# Side-chain replacements in a minibinder for a Paenibacillus dehydratase

The target is beta-hydroxyacyl-ACP dehydratase from Paenibacillus.

Target sequence: MPVRSIFTPGHILPGPKPWILVDRVLDTVSVAQISTCKLISASDYFLQGHFQHYSVYPGVLLIEGIRQSLYLWLSRRTPDPHAIELRDMQVRFLTPAVPGDVIRYDITVQGSSEKGSFGRISATGTVDAKVVLTFQAACNLGEIKAENLSG

Starting binder: SEKREKLRKALEEFKEKVRKAKSEEEAKKALEDFKNEVKKNFGNSKGLSSEEIDQLLVEIFERLMGMKKLSPEIKLFLMLGVTKITYHALQ

Predicted complex (target, then binder):
Amino acid sequence: MPVRSIFTPGHILPGPKPWILVDRVLDTVSVAQISTCKLISASDYFLQGHFQHYSVYPGVLLIEGIRQSLYLWLSRRTPDPHAIELRDMQVRFLTPAVPGDVIRYDITVQGSSEKGSFGRISATGTVDAKVVLTFQAACNLGEIKAENLSG
Amino acid sequence: SEKREKLRKALEEFKEKVRKAKSEEEAKKALEDFKNEVKKNFGNSKGLSSEEIDQLLVEIFERLMGMKKLSPEIKLFLMLGVTKITYHALQ
Repeated sequence: MPVRSIFTPGHILPGPKPWILVDRVLDTVSVAQISTCKLISASDYFLQGHFQHYSVYPGVLLIEGIRQSLYLWLSRRTPDPHAIELRDMQVRFLTPAVPGDVIRYDITVQGSSEKGSFGRISATGTVDAKVVLTFQAACNLGEIKAENLSG
Repeated sequence: SEKREKLRKALEEFKEKVRKAKSEEEAKKALEDFKNEVKKNFGNSKGLSSEEIDQLLVEIFERLMGMKKLSPEIKLFLMLGVTKITYHALQ
């Protein structure tokens, strides 16, 4: 039996624990895809203060969750993953996420047909199959090209 | 809308102050300046949906997270602070 190589994203992600915004990598990953999730808690540090009576998980934290998920994807392809940069982001926020929700990120890496350029990624965040956001961006995939993602 | 454009301008000023900051303390002061600007110009008025606020913050997220001179911890601290200030004032 293979040993589970990742117990939690916190063992892989380089940031401090309050900035770990992905809780689990799900088993739907292919060479060009990763799925992850984040449990949104009423006690999350990010929701304290002014949101006491009406809590909405900020959309920029959803985007950071996608960025951290891309780092996890990259870490499975190289022993020395680089920091993920996102450019030219196109985001649609359709439904707010709130405490008690589990946000699921489904991310596809498409790469670039031109060597040396940023690749493309797309992602969907869902709660109970309802779309919370759709996301597209350019991403610094480094040495991983579209032709190397054949599947 | 006029509120959306005023917020966009305040966010641009914040971004520029962070870009020009010579230390983490100066970057944190940019956050305090943003807080005061928002209080001065908006008070606690209802005016923007969370979707509208998030769309404006996406632009700041992209620029702030790309600033290599700041540690990831400071970048997230600033982004959370801007987000909290904006939601409090305008949602």

Every structure and change in binding here is computed, not measured.

## Binder helices 3 and 4

Q: Binder Tyr87 grazes target Pro58 and Gly59, and binder His88 rests on target His50. Are Tyr87Glu and His88Tyr likely to strengthen binding?

A: No, they probably weaken it greatly. No reliable pose emerges, so the cause is unclear. The starting design remains the running best until a step beats it.

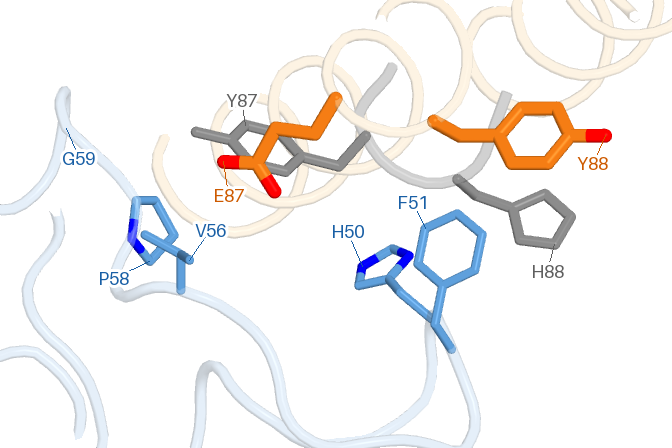
Tyr87Glu and His88Tyr near target His50, Pro58 and Gly59, with old side chains gray, new ones orange and target residues blue. The close-ups each come from a single predicted structure, whose polar contacts are dashed; only those that persist from model to model count as bonds in the text.

Q: Binder Val58 sits against target Ile63 and Phe93, while binder Glu73 brushes target Trp19. How would Val58Tyr and Glu73Phe change the interaction?

A: They are predicted to weaken it sharply, leaving the binder's placement uncertain. Tyrosine may be too bulky for valine's spot, though either replacement could be responsible.

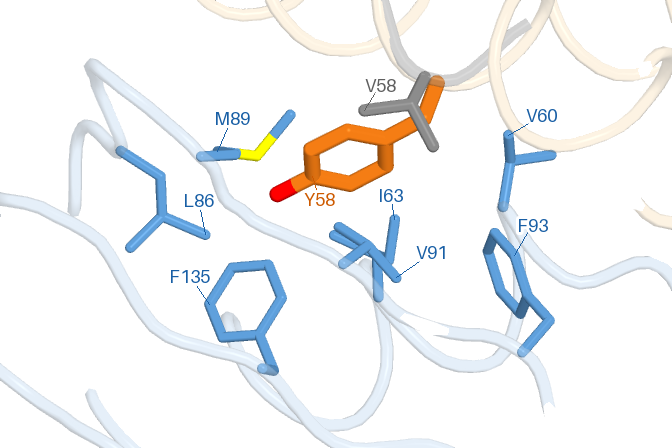
Val58Tyr, overlaid on the earlier pose, near target Ile63, Val91 and Phe93.

Q: Binder Phe61 lies across target Val60, Ile63, Glu64 and Met89, and the binder's loop residue Lys68 just reaches target Glu85. If the running best acquires Phe61Ile and Lys68Glu, which way does binding move?

A: Downward, most likely. Glu68 forms a salt bridge with target Arg87, but Ile61 keeps only target Val60, and neighboring binder residues lose packing. The bridge apparently cannot make up for the ring's broad coverage.

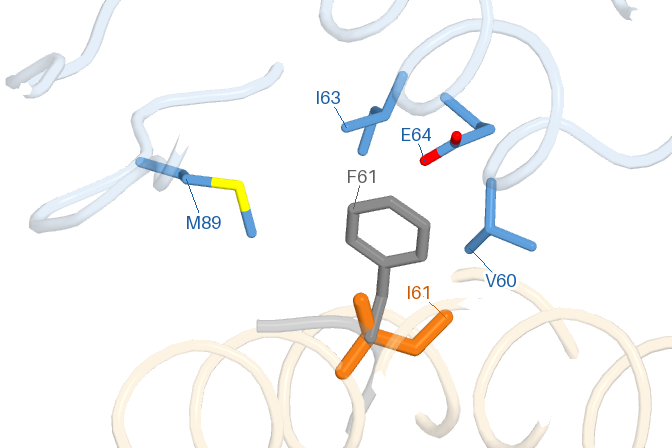
Phe61Ile beside target Val60, Ile63, Glu64 and Met89.

Q: In binder helix 4, Leu76 touches target Trp19 and Glu64, and Lys84 touches target Phe46. Do Leu76Ile and Lys84Pro strengthen binding?

A: No, predicted binding gets much weaker, with no dependable pose. Proline lacks the backbone hydrogen a helix needs and may distort it, although isoleucine could contribute too.

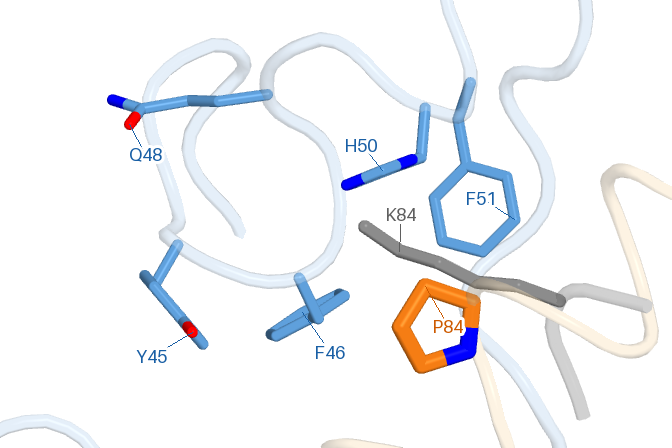
Lys84Pro near target Tyr45, Phe46 and His50.

Q: Binder Phe61 covers the patch around target Val60, and binder Thr83 leans on target Pro58. Would Phe61Leu and Thr83Glu make the binder better?

A: Probably not; it looks far worse. Leu61 retains only target Val60. Glu83 hydrogen-bonds to the backbone of target Gly59 and Val60, but the binder shifts: its Asp54 loses the bond to Gly59, and its Val58 leaves target Ile63 and Phe93. The two acids may compete for one site.

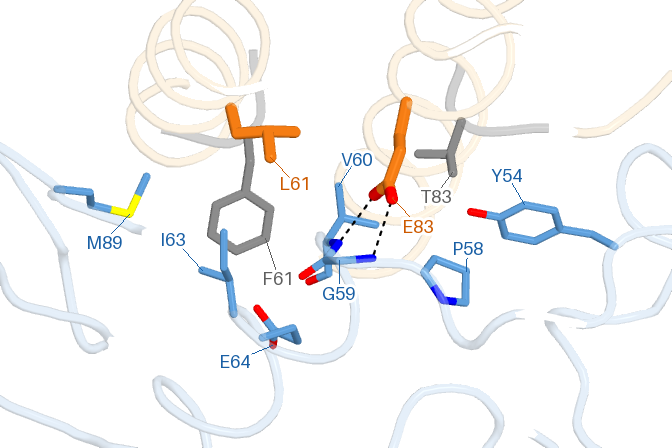
Thr83Glu and Phe61Leu around target Pro58, Gly59, Val60 and Ile63.

## Around target Gly59, Val60 and His50

Q: Binder Asp54 hydrogen-bonds to the backbone of target Gly59 and touches target Phe93, while binder His88 meets target His50. Are Asp54Asn and His88Tyr likely to strengthen binding?

A: No, they probably weaken it. Asn54 preserves the bond and Tyr88 adds target Phe51, so the contacts do not explain the decline. A charged acceptor may suit that backbone better, but the tyrosine could equally be the cause.

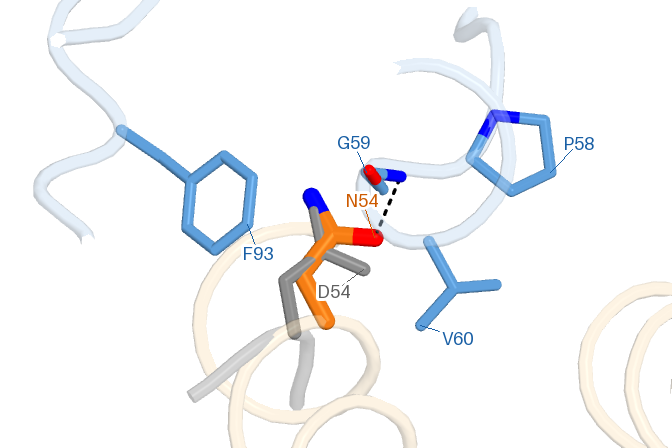
Asp54Asn beside target Gly59, Val60 and Phe93.

Q: Binder Leu57 skims target Val60, and binder Lys84 lies on target Phe46. How would Leu57Thr and Lys84Ile change the interaction?

A: They likely wouldn't change it. Thr57 stays marginal, and Ile84 moves to target Phe51, seemingly an even trade of aromatic partners. Neither is kept.

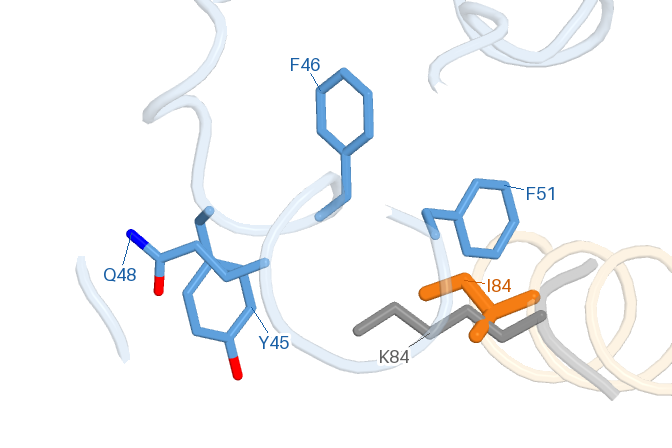
Lys84Ile near target Phe46 and Phe51.

Q: Binder Leu57 only brushes target Val60, whereas binder Phe61 spans it, Ile63, Glu64 and Met89. If the running best acquires Leu57Thr and Phe61Leu, where does binding go?

A: Downward, most likely. Thr57 remains peripheral, and Leu61 holds target Val60 and Ile63 but loses the rest. Binder Met65 picks up target Arg67. Since Leu57Thr just appeared in a neutral pair, the missing ring is the likelier cause.

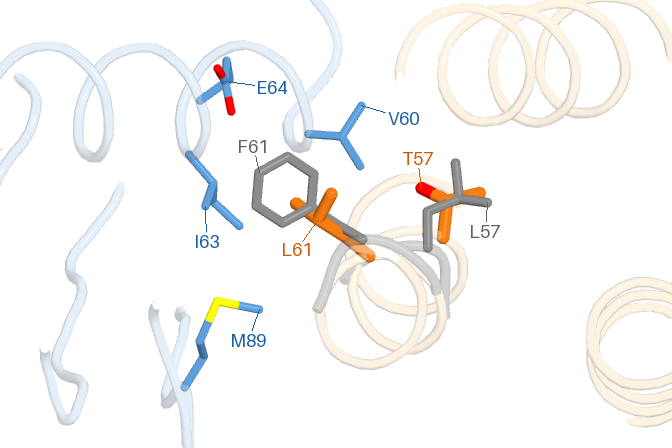
Phe61Leu and Leu57Thr near target Val60, Ile63, Glu64 and Met89.

Q: Binder Leu76 contacts target Trp19 and Glu64, and binder Lys84 contacts target Phe46. Do Leu76Met and Lys84His strengthen binding?

A: Yes, predicted binding is stronger, and both enter the running best. Met76 touches target Trp19 and Phe46, while His84 rests against target His50 and hydrogen-bonds to its backbone. Flexible methionine and a polar ring plausibly suit this aromatic surface, though their contributions cannot be separated.

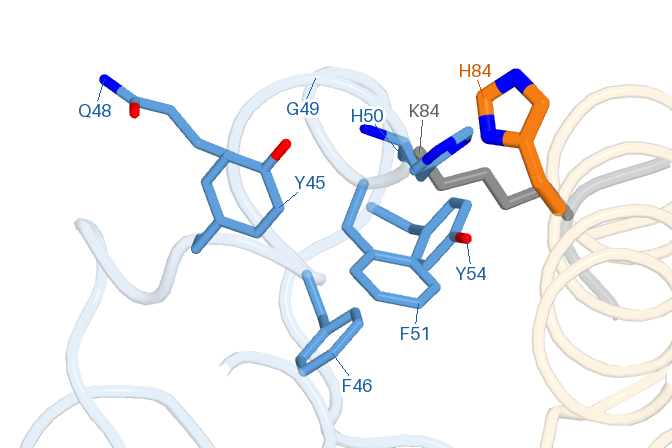
Lys84His among target Tyr45, Phe46, His50 and Phe51.

## The target's aromatic side chains and their neighbors

Q: Binder Met79 touches target Val60, and binder Leu80 nestles among target Trp19, Phe46 and Leu61. Would Met79Pro and Leu80Arg make the binder better?

A: Probably not; it looks far worse, and no convincing pose forms. Proline could kink helix 4, and arginine would bring charge into a hydrophobic patch. Either might suffice.

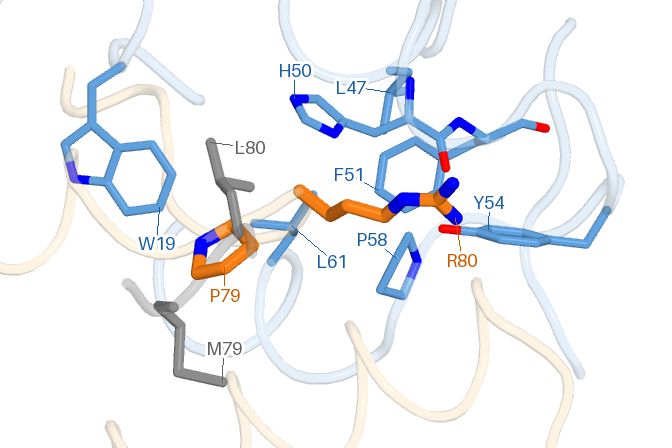
Leu80Arg and Met79Pro, overlaid on the earlier pose, near target Trp19, Pro58 and Leu61.

Q: Binder Asp54 bonds to the backbone of target Gly59, and binder Tyr87 now lies against target Tyr54, Val56 and Pro58. Are Asp54Thr and Tyr87Phe likely to strengthen binding?

A: No, they probably weaken it severely, and the pose becomes unreliable. Threonine may lack the reach and charge for that bond, but losing tyrosine's hydroxyl could also matter.

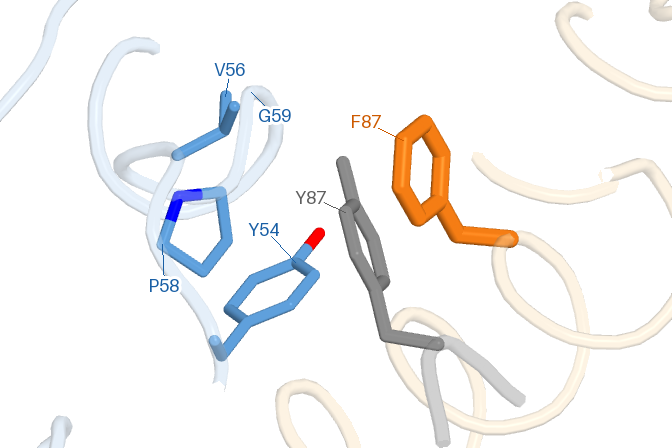
Tyr87Phe beside target Tyr54, Val56 and Pro58.

Q: Binder Gln55 hydrogen-bonds to the backbone of target Val91 and touches target Phe93, while binder Glu73 grazes target Pro16. How would Gln55Val and Glu73Val change the interaction?

A: They likely wouldn't change it, and neither is kept. Val55 has no lasting partner, Val73 settles on target Pro16, and binder His84 loses its hydrogen bond. Those bonds may matter little, or the new packing may offset them.

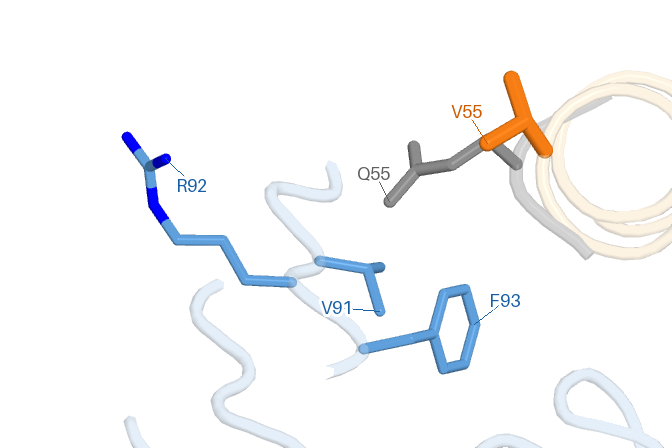
Gln55Val near target Val91, Arg92 and Phe93.

Q: Binder Asp54 holds target Gly59 and Phe93, and binder Val58 fits against target Ile63, Val91 and Phe93. If the running best acquires Asp54Thr and Val58Ile, which way does binding move?

A: Steeply downward, most likely, with no trustworthy pose. Asp54Thr recurs in a large drop, which makes it suspect, though isoleucine may also crowd its site.

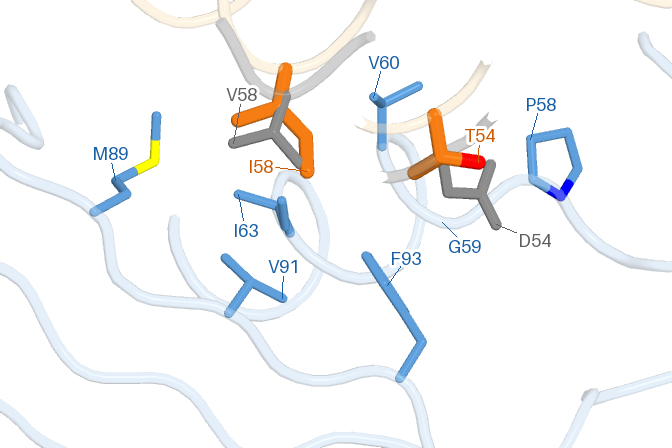
Val58Ile and Asp54Thr near target Gly59, Ile63, Val91 and Phe93.

Q: Binder Glu51 just reaches target Phe93, and binder Asp54 bonds to the backbone of target Gly59. Do Glu51Gln and Asp54Glu strengthen binding?

A: No, predicted binding gets much weaker. Gln51 stays marginal, while Glu54 touches Phe93 but loses the backbone bond. Binder Gln55 and His84 also lose packing. Charge alone seems insufficient at position 54; length probably matters too.

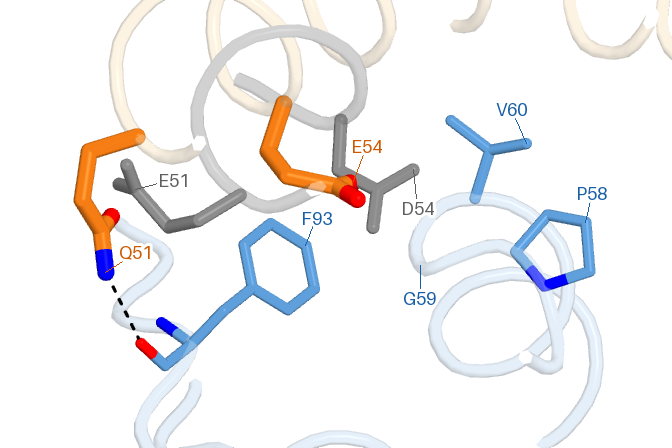
Asp54Glu and Glu51Gln near target Gly59 and Phe93.

## The target helix carrying Glu64

Q: Binder Met65 has no consistent partner, and binder Met79 touches target Val60. Would Met65Asp and Met79Lys make the binder better?

A: Probably, yes, and both join the running best. Lys79 lies along target Glu64 and forms a salt bridge with it. Binder Asp54 gains a backbone bond to target Val60, which binder Leu57 now packs against. These gains plausibly outweigh lost contacts with target Ile63, the loss of binder His84's hydrogen bond, and like charges nearby: binder Asp65 with target Glu64, and binder Lys79 with target Arg67. Neither replacement is tested alone.

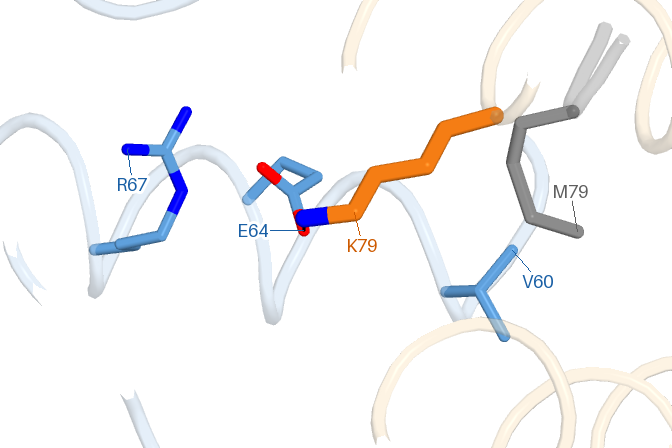
Met79Lys beside target Val60, Glu64 and Arg67.

## The whole interface

The best design overall carries Met65Asp, Leu76Met, Met79Lys and Lys84His. It is predicted to bind far better than the start, with a confidently modelled interface.

Final binder: SEKREKLRKALEEFKEKVRKAKSEEEAKKALEDFKNEVKKNFGNSKGLSSEEIDQLLVEIFERLDGMKKLSPEIKMFLKLGVTHITYHALQ

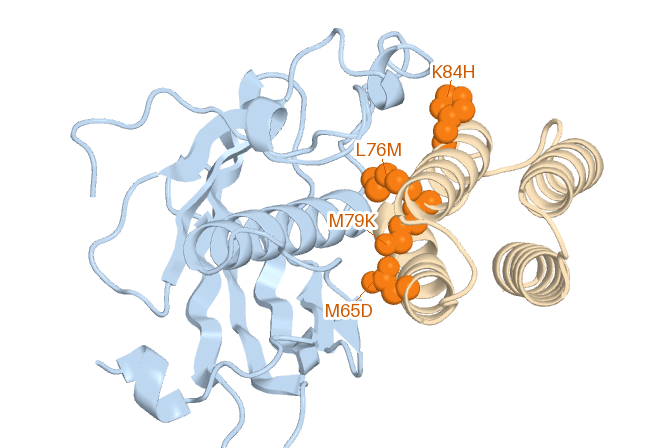
The final complex, with the target pale blue, the binder pale orange and side chains that differ from the start as orange spheres.

Q: What does this target want from a binder?

A: On binder helix 3, the predictions favor a short acid, Asp54, accepting backbone hydrogen bonds from target Gly59 and Val60. They also favor compact Val58 against target Phe93, and aromatic Phe61 over target Val60 and Glu64.

On helix 4, they favor hydrophobic Met76 and Leu80 by target Trp19, and positive Lys79 opposite target Glu64. Small Thr83 and aromatic Tyr87 rest on target Pro58, while His84 ends up against target Tyr45 and Phe46.

The predictions discourage proline within helix 4, charge at binder positions 80 and 83, bulk at 58, loss of the ring at 61, and every alternative tried at 54. Because all replacements come in pairs, these preferences remain inferences.